# A nanobody against a DUF6884 domain-containing protein

Target, a DUF6884 domain-containing protein: MKIYITHCSAQKNDLVKGSAVPPDVLYTSSKIQGFINNCKKLNVEWAIFSDLYGVIFSYEQIEWYDKHPNKVTETEYQQLLSEFDEKLRNYSEIWFYHHPKYFHKIYKRILDETTLKNKLHTFTHIYEIT

Starting nanobody, numbered sequentially rather than by an antibody scheme: DVQLQASGGGSVQAGGSLRLSCVASQNISRNNPMGWYRQVPGSQRERVALIAGIIAIYAGSVEGRFTISRDNAKNSIYLQMNNLKPEDSAVYYCRASGRETYWGQGTQVTVSS

Here is the predicted structure of the unmutated complex.
Amino acid sequence: MKIYITHCSAQKNDLVKGSAVPPDVLYTSSKIQGFINNCKKLNVEWAIFSDLYGVIFSYEQIEWYDKHPNKVTETEYQQLLSEFDEKLRNYSEIWFYHHPKYFHKIYKRILDETTLKNKLHTFTHIYEIT
Amino acid sequence: DVQLQASGGGSVQAGGSLRLSCVASQNISRNNPMGWYRQVPGSQRERVALIAGIIAIYAGSVEGRFTISRDNAKNSIYLQMNNLKPEDSAVYYCRASGRETYWGQGTQVTVSS
Repeated sequence: MKIYITHCSAQKNDLVKGSAVPPDVLYTSSKIQGFINNCKKLNVEWAIFSDLYGVIFSYEQIEWYDKHPNKVTETEYQQLLSEFDEKLRNYSEIWFYHHPKYFHKIYKRILDETTLKNKLHTFTHIYEIT
Repeated sequence: DVQLQASGGGSVQAGGSLRLSCVASQNISRNNPMGWYRQVPGSQRERVALIAGIIAIYAGSVEGRFTISRDNAKNSIYLQMNNLKPEDSAVYYCRASGRETYWGQGTQVTVSS
């Protein structure tokens, strides 16, 4: 069983402030919506990695928030890493989006330090989702 | 079915402190976001603090004064409220989310000037 993951973006749906909603309702950037729509069309599992929530599966309900990856402390990072490993342990393949030039150091650090590294892959464009 | 029970409200003079508690009736995973919300009659419920795992965020009006914390062994979250102001007077609710959203009963906080 494989899962495709992209990291969150700042662009969120202001109309849902105060409500818990799925990630496809919360995140509004064209990149994330394109990712989600492609995964849905191919019927593959997907998630969003959030600097606050960690791994958000498609069926989870989460609230609007504002947190920049530069504001993630060392203690918070260790919790995000631990939860990444825990939530994704049972997947055989984990595909994480990696922009070839602009990729925040916190996401790179997750990919380098995860205990799941042996089943971790990266992709740079949605057409690589199969 | 999860039940959330909030407690610790009361009356306090401005500048005082209160600590709210919220206990879940069942084991809630440490990955379930939980939070504190407040409501003044006639207004919409507003988020005061949210905790996901150990990562907390706050409303600007309470940052530096309030601290949310979580004790997973006790299925509980807390809100330490310091330097309370009359504007903090409200009914406070706790909430858990994830696959489903659960709300607790409110607890009244009243801050006198």

All structures and binding outcomes here are computational estimates, and none has been measured.

## The CDR loops and the target's glutamates

The first mutant carries p.Arg30Phe and p.Thr101Leu, and predicted affinity is about unchanged. In the binder's CDR1, Phe30 gives up a salt bridge to target Glu86. In CDR3, Leu101 trades a hydrogen bond to target Gln61 for packing against target Ala20 and Gln61. Gains and losses may cancel, and the starting design remains the incumbent, the best design so far and the base for the next mutant.

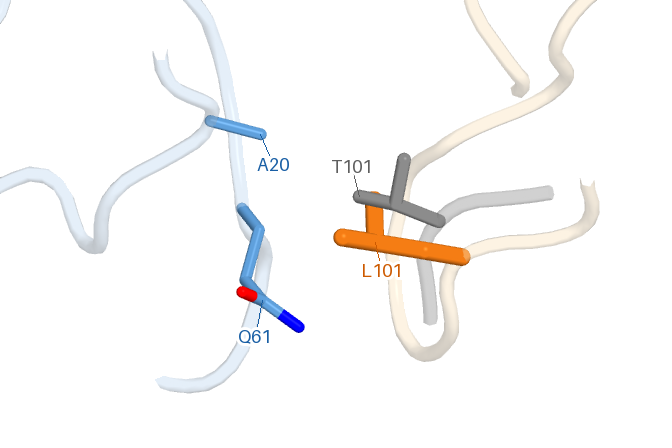
The p.Thr101Leu mutation beside target Ala20 and Gln61, with the old side chain gray, the new one orange and target residues blue. Only one of the repeated predictions is pictured each time, with dashes for its possible hydrogen bonds; the discussion ignores those that don't recur across predictions.

Together, p.Pro33Tyr, p.Gly53Arg and p.Thr101Ser are predicted to be helpful. Pro33 packs only against target Tyr53, whereas Tyr33 also reaches target Glu60 and Ile62 and hydrogen-bonds to target Glu60 and Lys87. In CDR2, Arg53 forms a salt bridge with target Glu83, though near the like charge of target Lys87. These additions seem to outweigh the lost polar contacts of binder residues 30 and 101. All three mutations enter the incumbent.

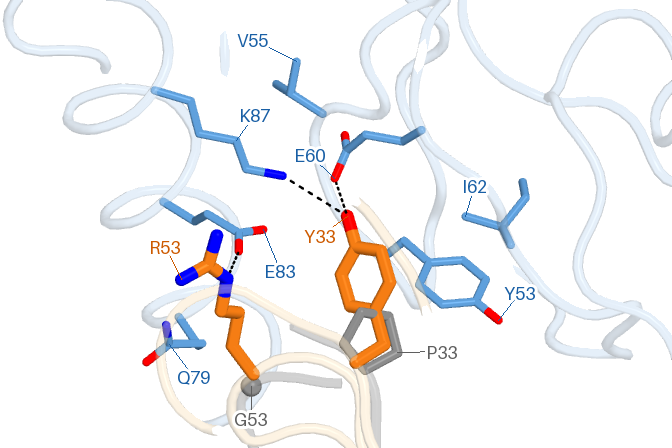
The p.Pro33Tyr and p.Gly53Arg mutations among target Tyr53, Glu60, Ile62, Glu83 and Lys87.

With p.Leu50Ile, p.Arg95Phe and p.Glu100Asp, predicted affinity falls sharply. The binder's Arg95 makes a salt bridge to target Glu63 and a hydrogen bond to the backbone of target Gly18. Phenylalanine can do neither and simply rests against target Ala20. Ile50 only grazes target Tyr53, where leucine packs, and residue 100 has little contact either way. The lost charge pair is a plausible cause, but it is not isolated.

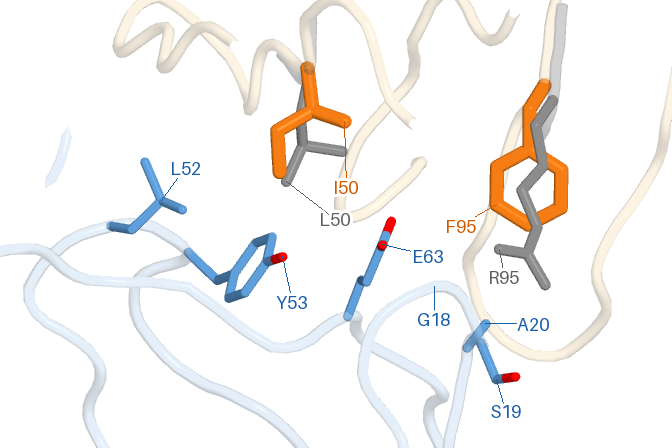
The p.Arg95Phe and p.Leu50Ile mutations with target Gly18, Ala20, Tyr53 and Glu63.

The pair p.Tyr33Trp and p.Ser101Arg is predicted to be harmless, without displacing the incumbent. Trp33 keeps the packing against target Tyr53 and Ile62, adds target Ala20 and Glu63, and hydrogen-bonds to the backbone of target Gln61, while the binder's Gly98 loses its own bond there. Arg101 hardly meets the target. Either large aromatic ring appears to fit position 33.

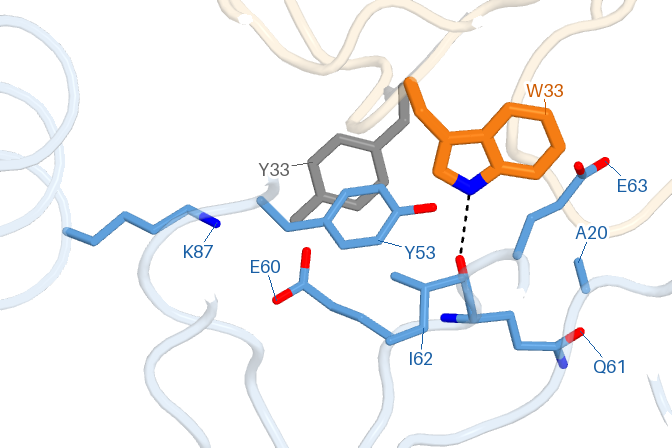
The p.Tyr33Trp mutation among target Ala20, Tyr53, Gln61, Ile62 and Glu63.

## CDR2 and the surface around target Leu52 and Tyr53

For p.Leu50Val, p.Ile57Val and p.Arg99Asp, the predicted effect is strongly negative. The mutant cannot be placed reliably on the target, so only the old contacts offer clues. The binder's Leu50 and Ile57 lie against target Tyr53 and Leu52, respectively, and valines may be too short to reach. Asp99 also brings negative charge toward a glutamate-rich target loop.

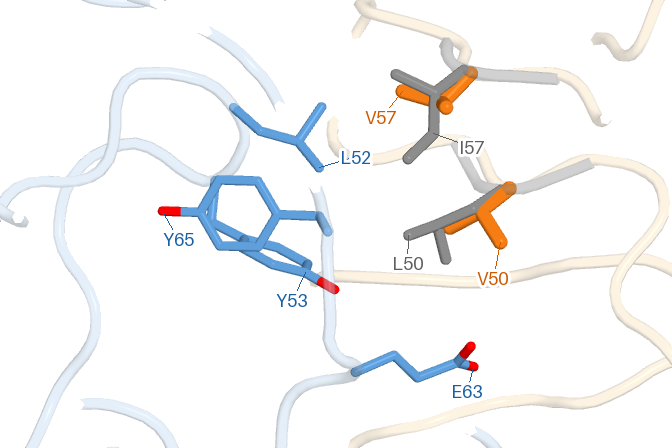
The p.Leu50Val and p.Ile57Val mutations laid onto the incumbent's pose, near target Leu52 and Tyr53.

Combining p.Tyr33Thr with p.Arg53Lys is predicted to be harmful. Thr33 still touches target Tyr53 but loses the ring's other packing and its hydrogen bonds. Lys53 forms salt bridges with target Glu83 and Glu86, and the binder's Arg30 regains its bridge to the latter. Extra charge pairs apparently fail to replace the ring, perhaps because water competes well for surface charges.

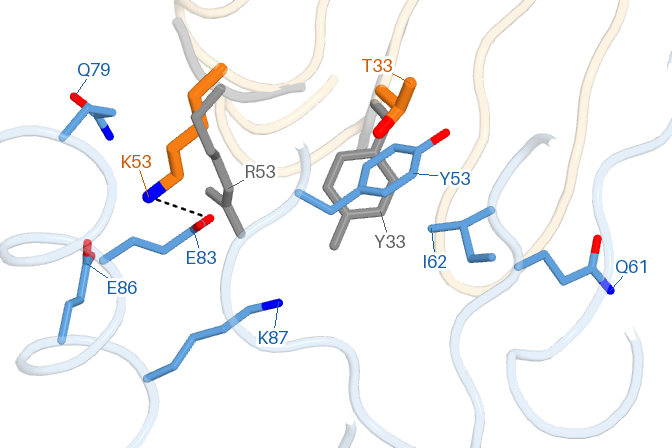
The p.Tyr33Thr and p.Arg53Lys mutations with target Tyr53, Ile62, Glu83 and Glu86.

A mutant with p.Arg53Glu, p.Ile54Gln and p.Ser97His shows a large fall in predicted affinity. Its modelled position is too uncertain to supply contacts. Glu53 would put an acid beside target Glu83, turning attraction into repulsion. Gln54 replaces a hydrophobic contact with target Gln79, and His97 adds bulk near target Gln61, so any of the three could contribute.

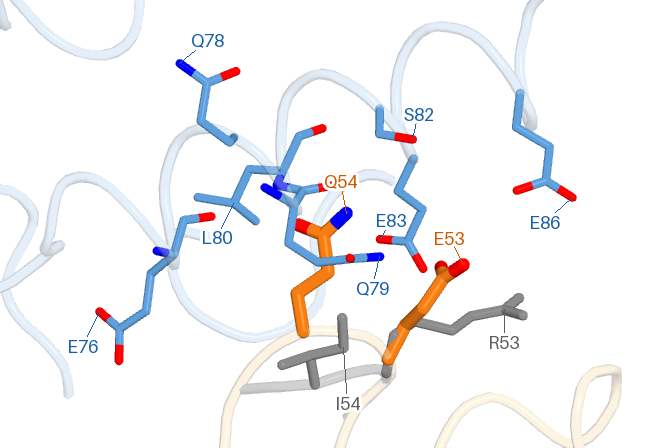
The p.Arg53Glu and p.Ile54Gln mutations laid onto the incumbent's pose, near target Gln79, Glu83 and Glu86.

Next come p.Leu50Phe, p.Ile54Gln and p.Ile57Val, which are predicted to be very harmful. Again, no dependable binding arrangement emerges. All three alter CDR2 side chains that pack against the target, at its Tyr53, Gln79 and Leu52, respectively. A rigid ring, a polar amide and a shorter branch may together spoil a close fit.

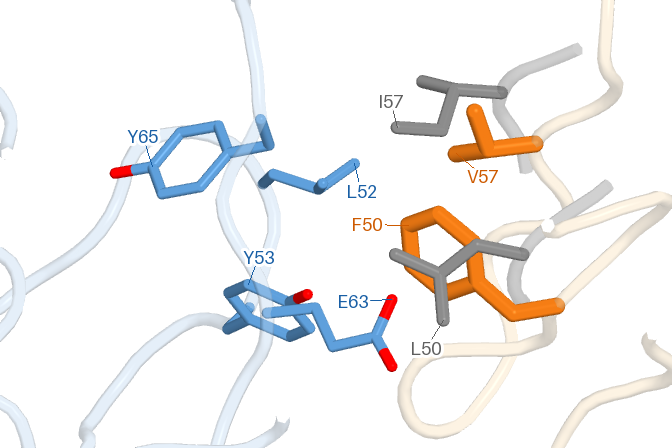
The p.Leu50Phe and p.Ile57Val mutations near target Leu52, Tyr53, Glu63 and Tyr65.

When p.Ile55Val, p.Arg95Glu and p.Ser97Gly are combined, predicted affinity falls steeply. The new contacts cannot be trusted, but Glu95 would face target Glu63 with a like charge. Valine may also thin the packing that the binder's Ile55 makes with target Leu52, Lys67, Glu76 and Leu80, and Gly97 could loosen CDR3.

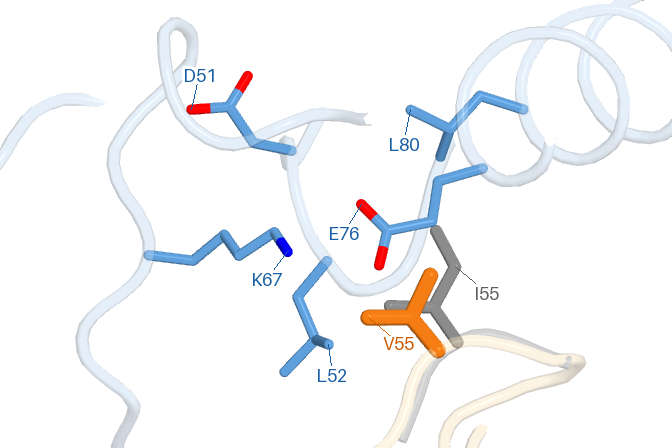
The p.Ile55Val mutation among target Leu52, Lys67, Glu76 and Leu80.

With p.Leu50Met and p.Ile55Thr, predicted affinity rises. Flexible Met50 preserves the packing against target Tyr53. Thr55 loses target Leu80 but keeps isoleucine's other partners and adds a hydrogen bond to target Glu76. Branched like isoleucine yet bearing a hydroxyl, threonine plausibly suits this partly charged site. Meanwhile, the binder's Tyr33 shifts its packing and hydrogen bonding from target Glu60 to Glu63. Both mutations join the incumbent, and the credit cannot be divided.

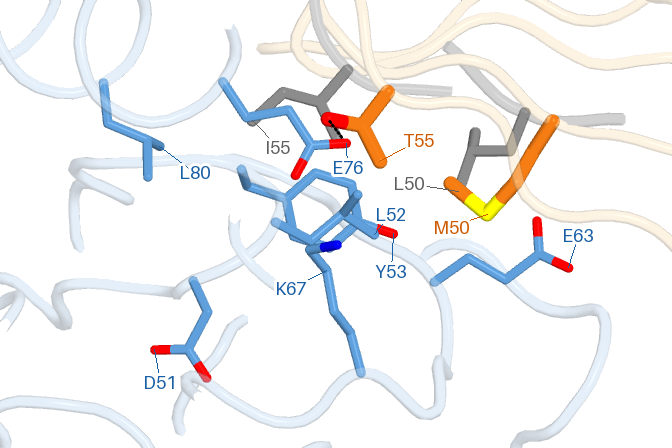
The p.Ile55Thr and p.Leu50Met mutations with target Leu52, Tyr53, Lys67, Glu76 and Leu80.

## Around target Glu63 and Glu76

The predicted effect of p.Tyr33Asn with p.Thr55Asn is strongly negative. Asn33 retains only target Tyr53, and Asn55 only target Glu76. Although asparagine can donate hydrogen bonds, those to target Glu63 and Glu76 both disappear. Polarity alone seems insufficient without the shape to position it.

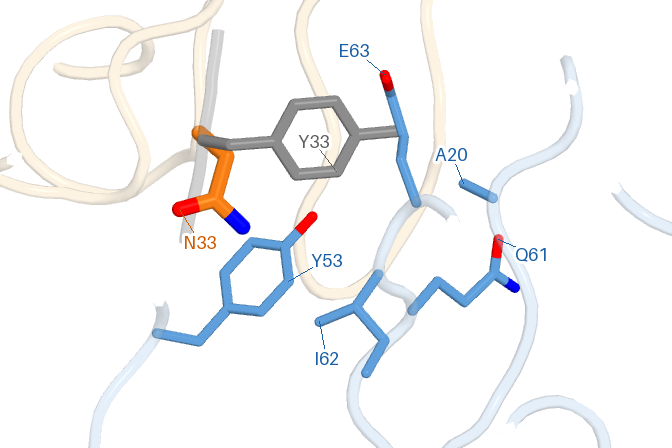
The p.Tyr33Asn mutation beside target Tyr53, Ile62 and Glu63.

The set p.Tyr33Gln, p.Ile54Leu and p.Thr55Ser is predicted to be severely harmful. Gln33 hydrogen-bonds to target Tyr53 and the backbone of target Gln61 and Glu63, but CDR2 sheds packing. Leu54 loses target Thr75 and Glu76, while Ser55 loses target Leu52, Lys67 and the bond to Glu76. New hydrogen bonds apparently do not make up for the missing ring and reduced packing.

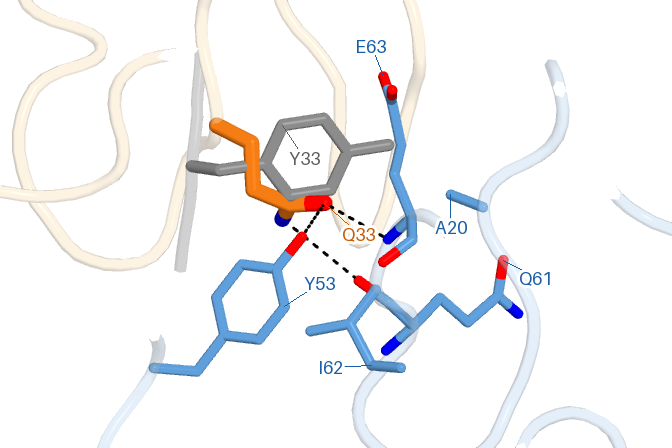
The p.Tyr33Gln mutation beside target Tyr53, Gln61, Ile62 and Glu63.

Introducing p.Ala52Glu, p.Ile54Thr and p.Arg95Ile makes predicted affinity fall a long way. No convincing complex is modelled. The binder's small Ala52 sits against target Leu52, probably a poor place for a larger, charged group. Thr54 offers the target helix less hydrophobic surface, and Ile95 cannot reproduce arginine's polar contacts with target Gly18 and Glu63.

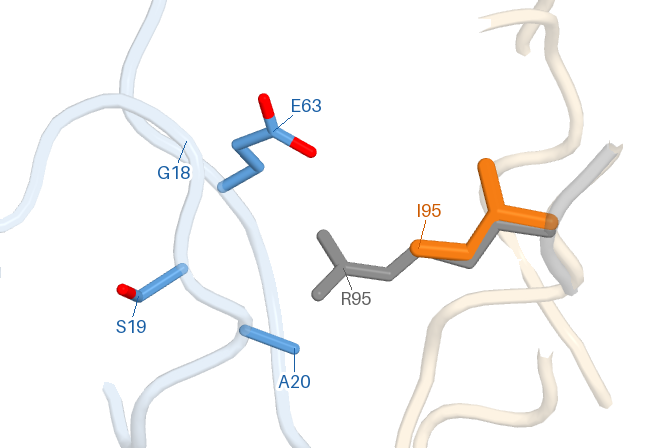
The p.Arg95Ile mutation laid onto the incumbent's pose, near target Gly18, Ser19, Ala20 and Glu63.

The mutant bearing p.Thr55Gln, p.Arg95Asn and p.Gly98His has a large negative predicted effect. Gln55 exchanges the hydrogen bond to target Glu76 for bonds to target Lys67 and the Asp51 backbone, and His98 adds one to target Glu60. However, Asn95 makes no lasting contact, and target Glu63 loses both that salt bridge and its bond from binder Tyr33. Those losses may matter more than the additions.

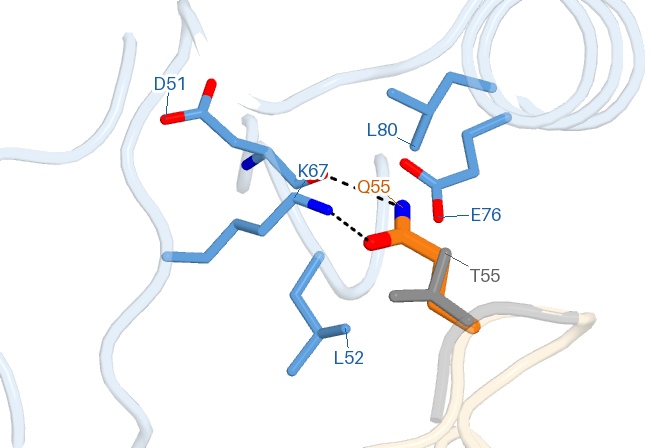
The p.Thr55Gln mutation among target Asp51, Leu52, Lys67 and Glu76.

## The edge of CDR1 and the target's Gln61 loop

On its own, p.Ser29Asn is predicted to be helpful. Neither serine nor asparagine at this CDR1 position touches the target consistently, so the contacts do not explain the gain. An influence on loop shape is possible but unproven. Asn29 is carried into the incumbent.

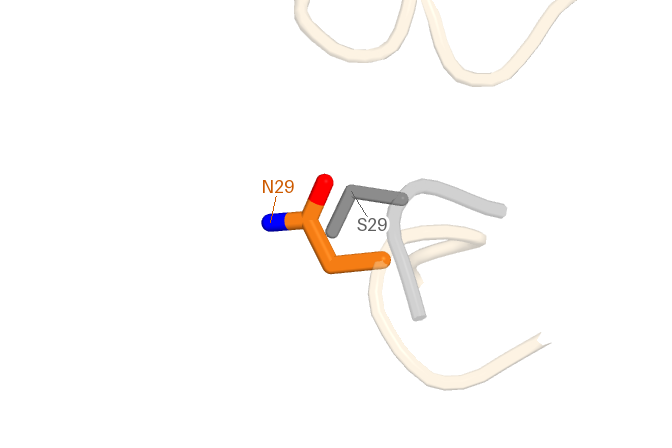
The p.Ser29Asn mutation, with no target residue close enough to draw.

The single mutation p.Gly98Gln lowers predicted affinity. Both residues make the same backbone-to-backbone hydrogen bond with target Gln61, so no lost contact accounts for the result. Glycine can adopt backbone angles that are costly for other residues, and this part of CDR3 may rely on that freedom.

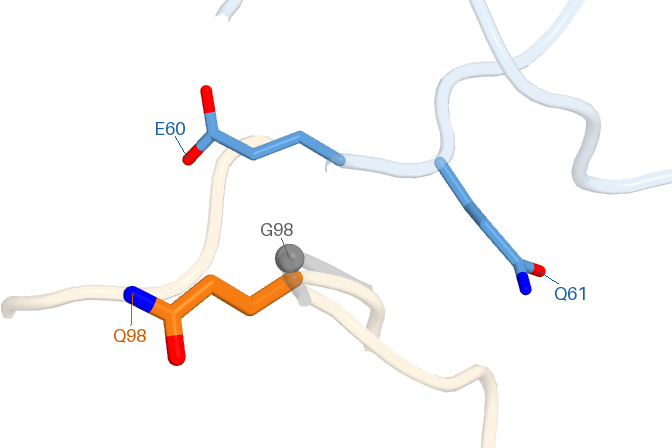
The p.Gly98Gln mutation beside target Glu60 and Gln61.

Pairing p.Tyr33Leu with p.Arg53Lys is predicted to be very harmful. Leu33 packs against target Tyr53 and Glu63 but misses Ile62 and has no hydroxyl for hydrogen bonding. The neighboring binder Asn32 also loses packing. Arg53 by now only leans on target Gln79, a contact that Lys53 keeps while adding target Glu83. This points toward the missing tyrosine, although lysine is never tested alone.

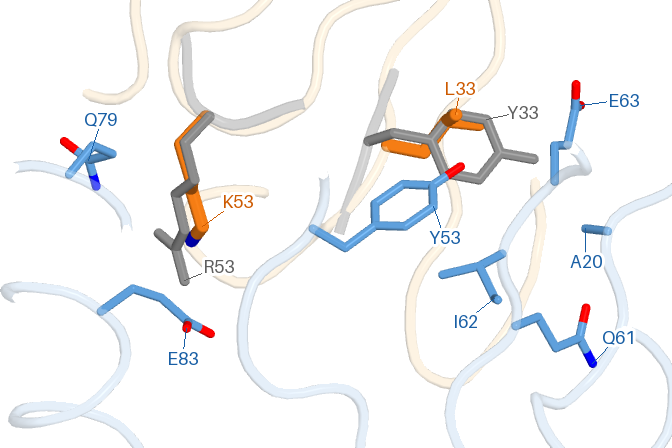
The p.Tyr33Leu and p.Arg53Lys mutations with target Tyr53, Ile62, Glu63, Gln79 and Glu83.

For p.Ile54Phe, p.Ser97Ile and p.Gly98Phe, predicted affinity falls heavily. Despite its size, Phe54 keeps only target Gln79, losing target Thr75 and Glu76. Ile97 replaces a hydrogen bond to the target Gln61 backbone with packing, while Phe98 keeps its backbone bond but lacks glycine's flexibility. Added hydrophobic bulk seems a poor substitute for fit.

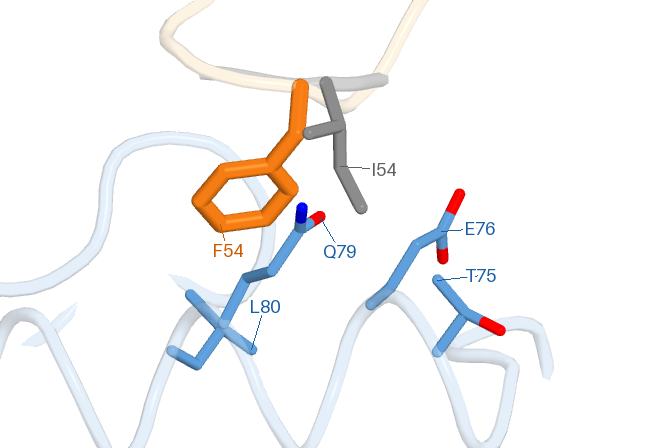
The p.Ile54Phe mutation against target Thr75, Glu76, Gln79 and Leu80.

## The whole interface

The best design carries p.Ser29Asn, p.Pro33Tyr, p.Leu50Met, p.Gly53Arg, p.Ile55Thr and p.Thr101Ser. It is predicted to bind far better than the starting nanobody, with a confidently modelled interface.

Its sequence: DVQLQASGGGSVQAGGSLRLSCVASQNINRNNYMGWYRQVPGSQRERVAMIARITAIYAGSVEGRFTISRDNAKNSIYLQMNNLKPEDSAVYYCRASGRESYWGQGTQVTVSS

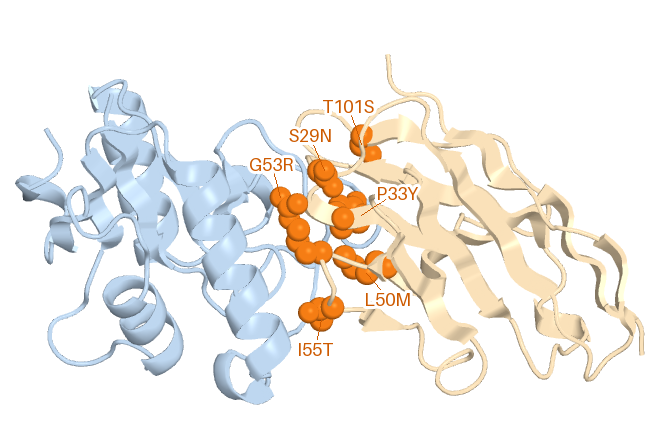
The final complex, with the target pale blue, the binder pale orange and side chains that differ from the start as orange spheres.

The predictions favor a binder that surrounds target Glu63 with positive charges and hydrogen-bond donors: Arg47 and Arg95 supply salt bridges, and Tyr33 and Tyr37 supply hydroxyls. At position 33 they favor a large aromatic ring spanning target Tyr53 and Ile62, with tryptophan apparently tolerated. Nearby, binder Asn32 bonds to target Glu60, while Ser97, Gly98 and Arg99 hold target Gln61, largely through backbone atoms. Glycine is preferred at 98.

In CDR2, the predictions favor methionine or leucine at 50 against target Tyr53, and alanine at 52 and isoleucine at 57 against target Leu52. Along the target helix, they favor Arg53, a branched hydrophobic Ile54, and Thr55, which both packs and bonds to target Glu76. Away from the contacts, Asn29 is favored for reasons that remain unclear.

The predictions argue against replacing binder Arg95, removing the ring at 33, placing acids near the target's glutamates, or trading close CDR2 packing for extra bulk or hydrogen bonds. Only the mutations p.Ser29Asn and p.Gly98Gln are tested alone, so the other preferences are inferences from combined mutations and modelled contacts.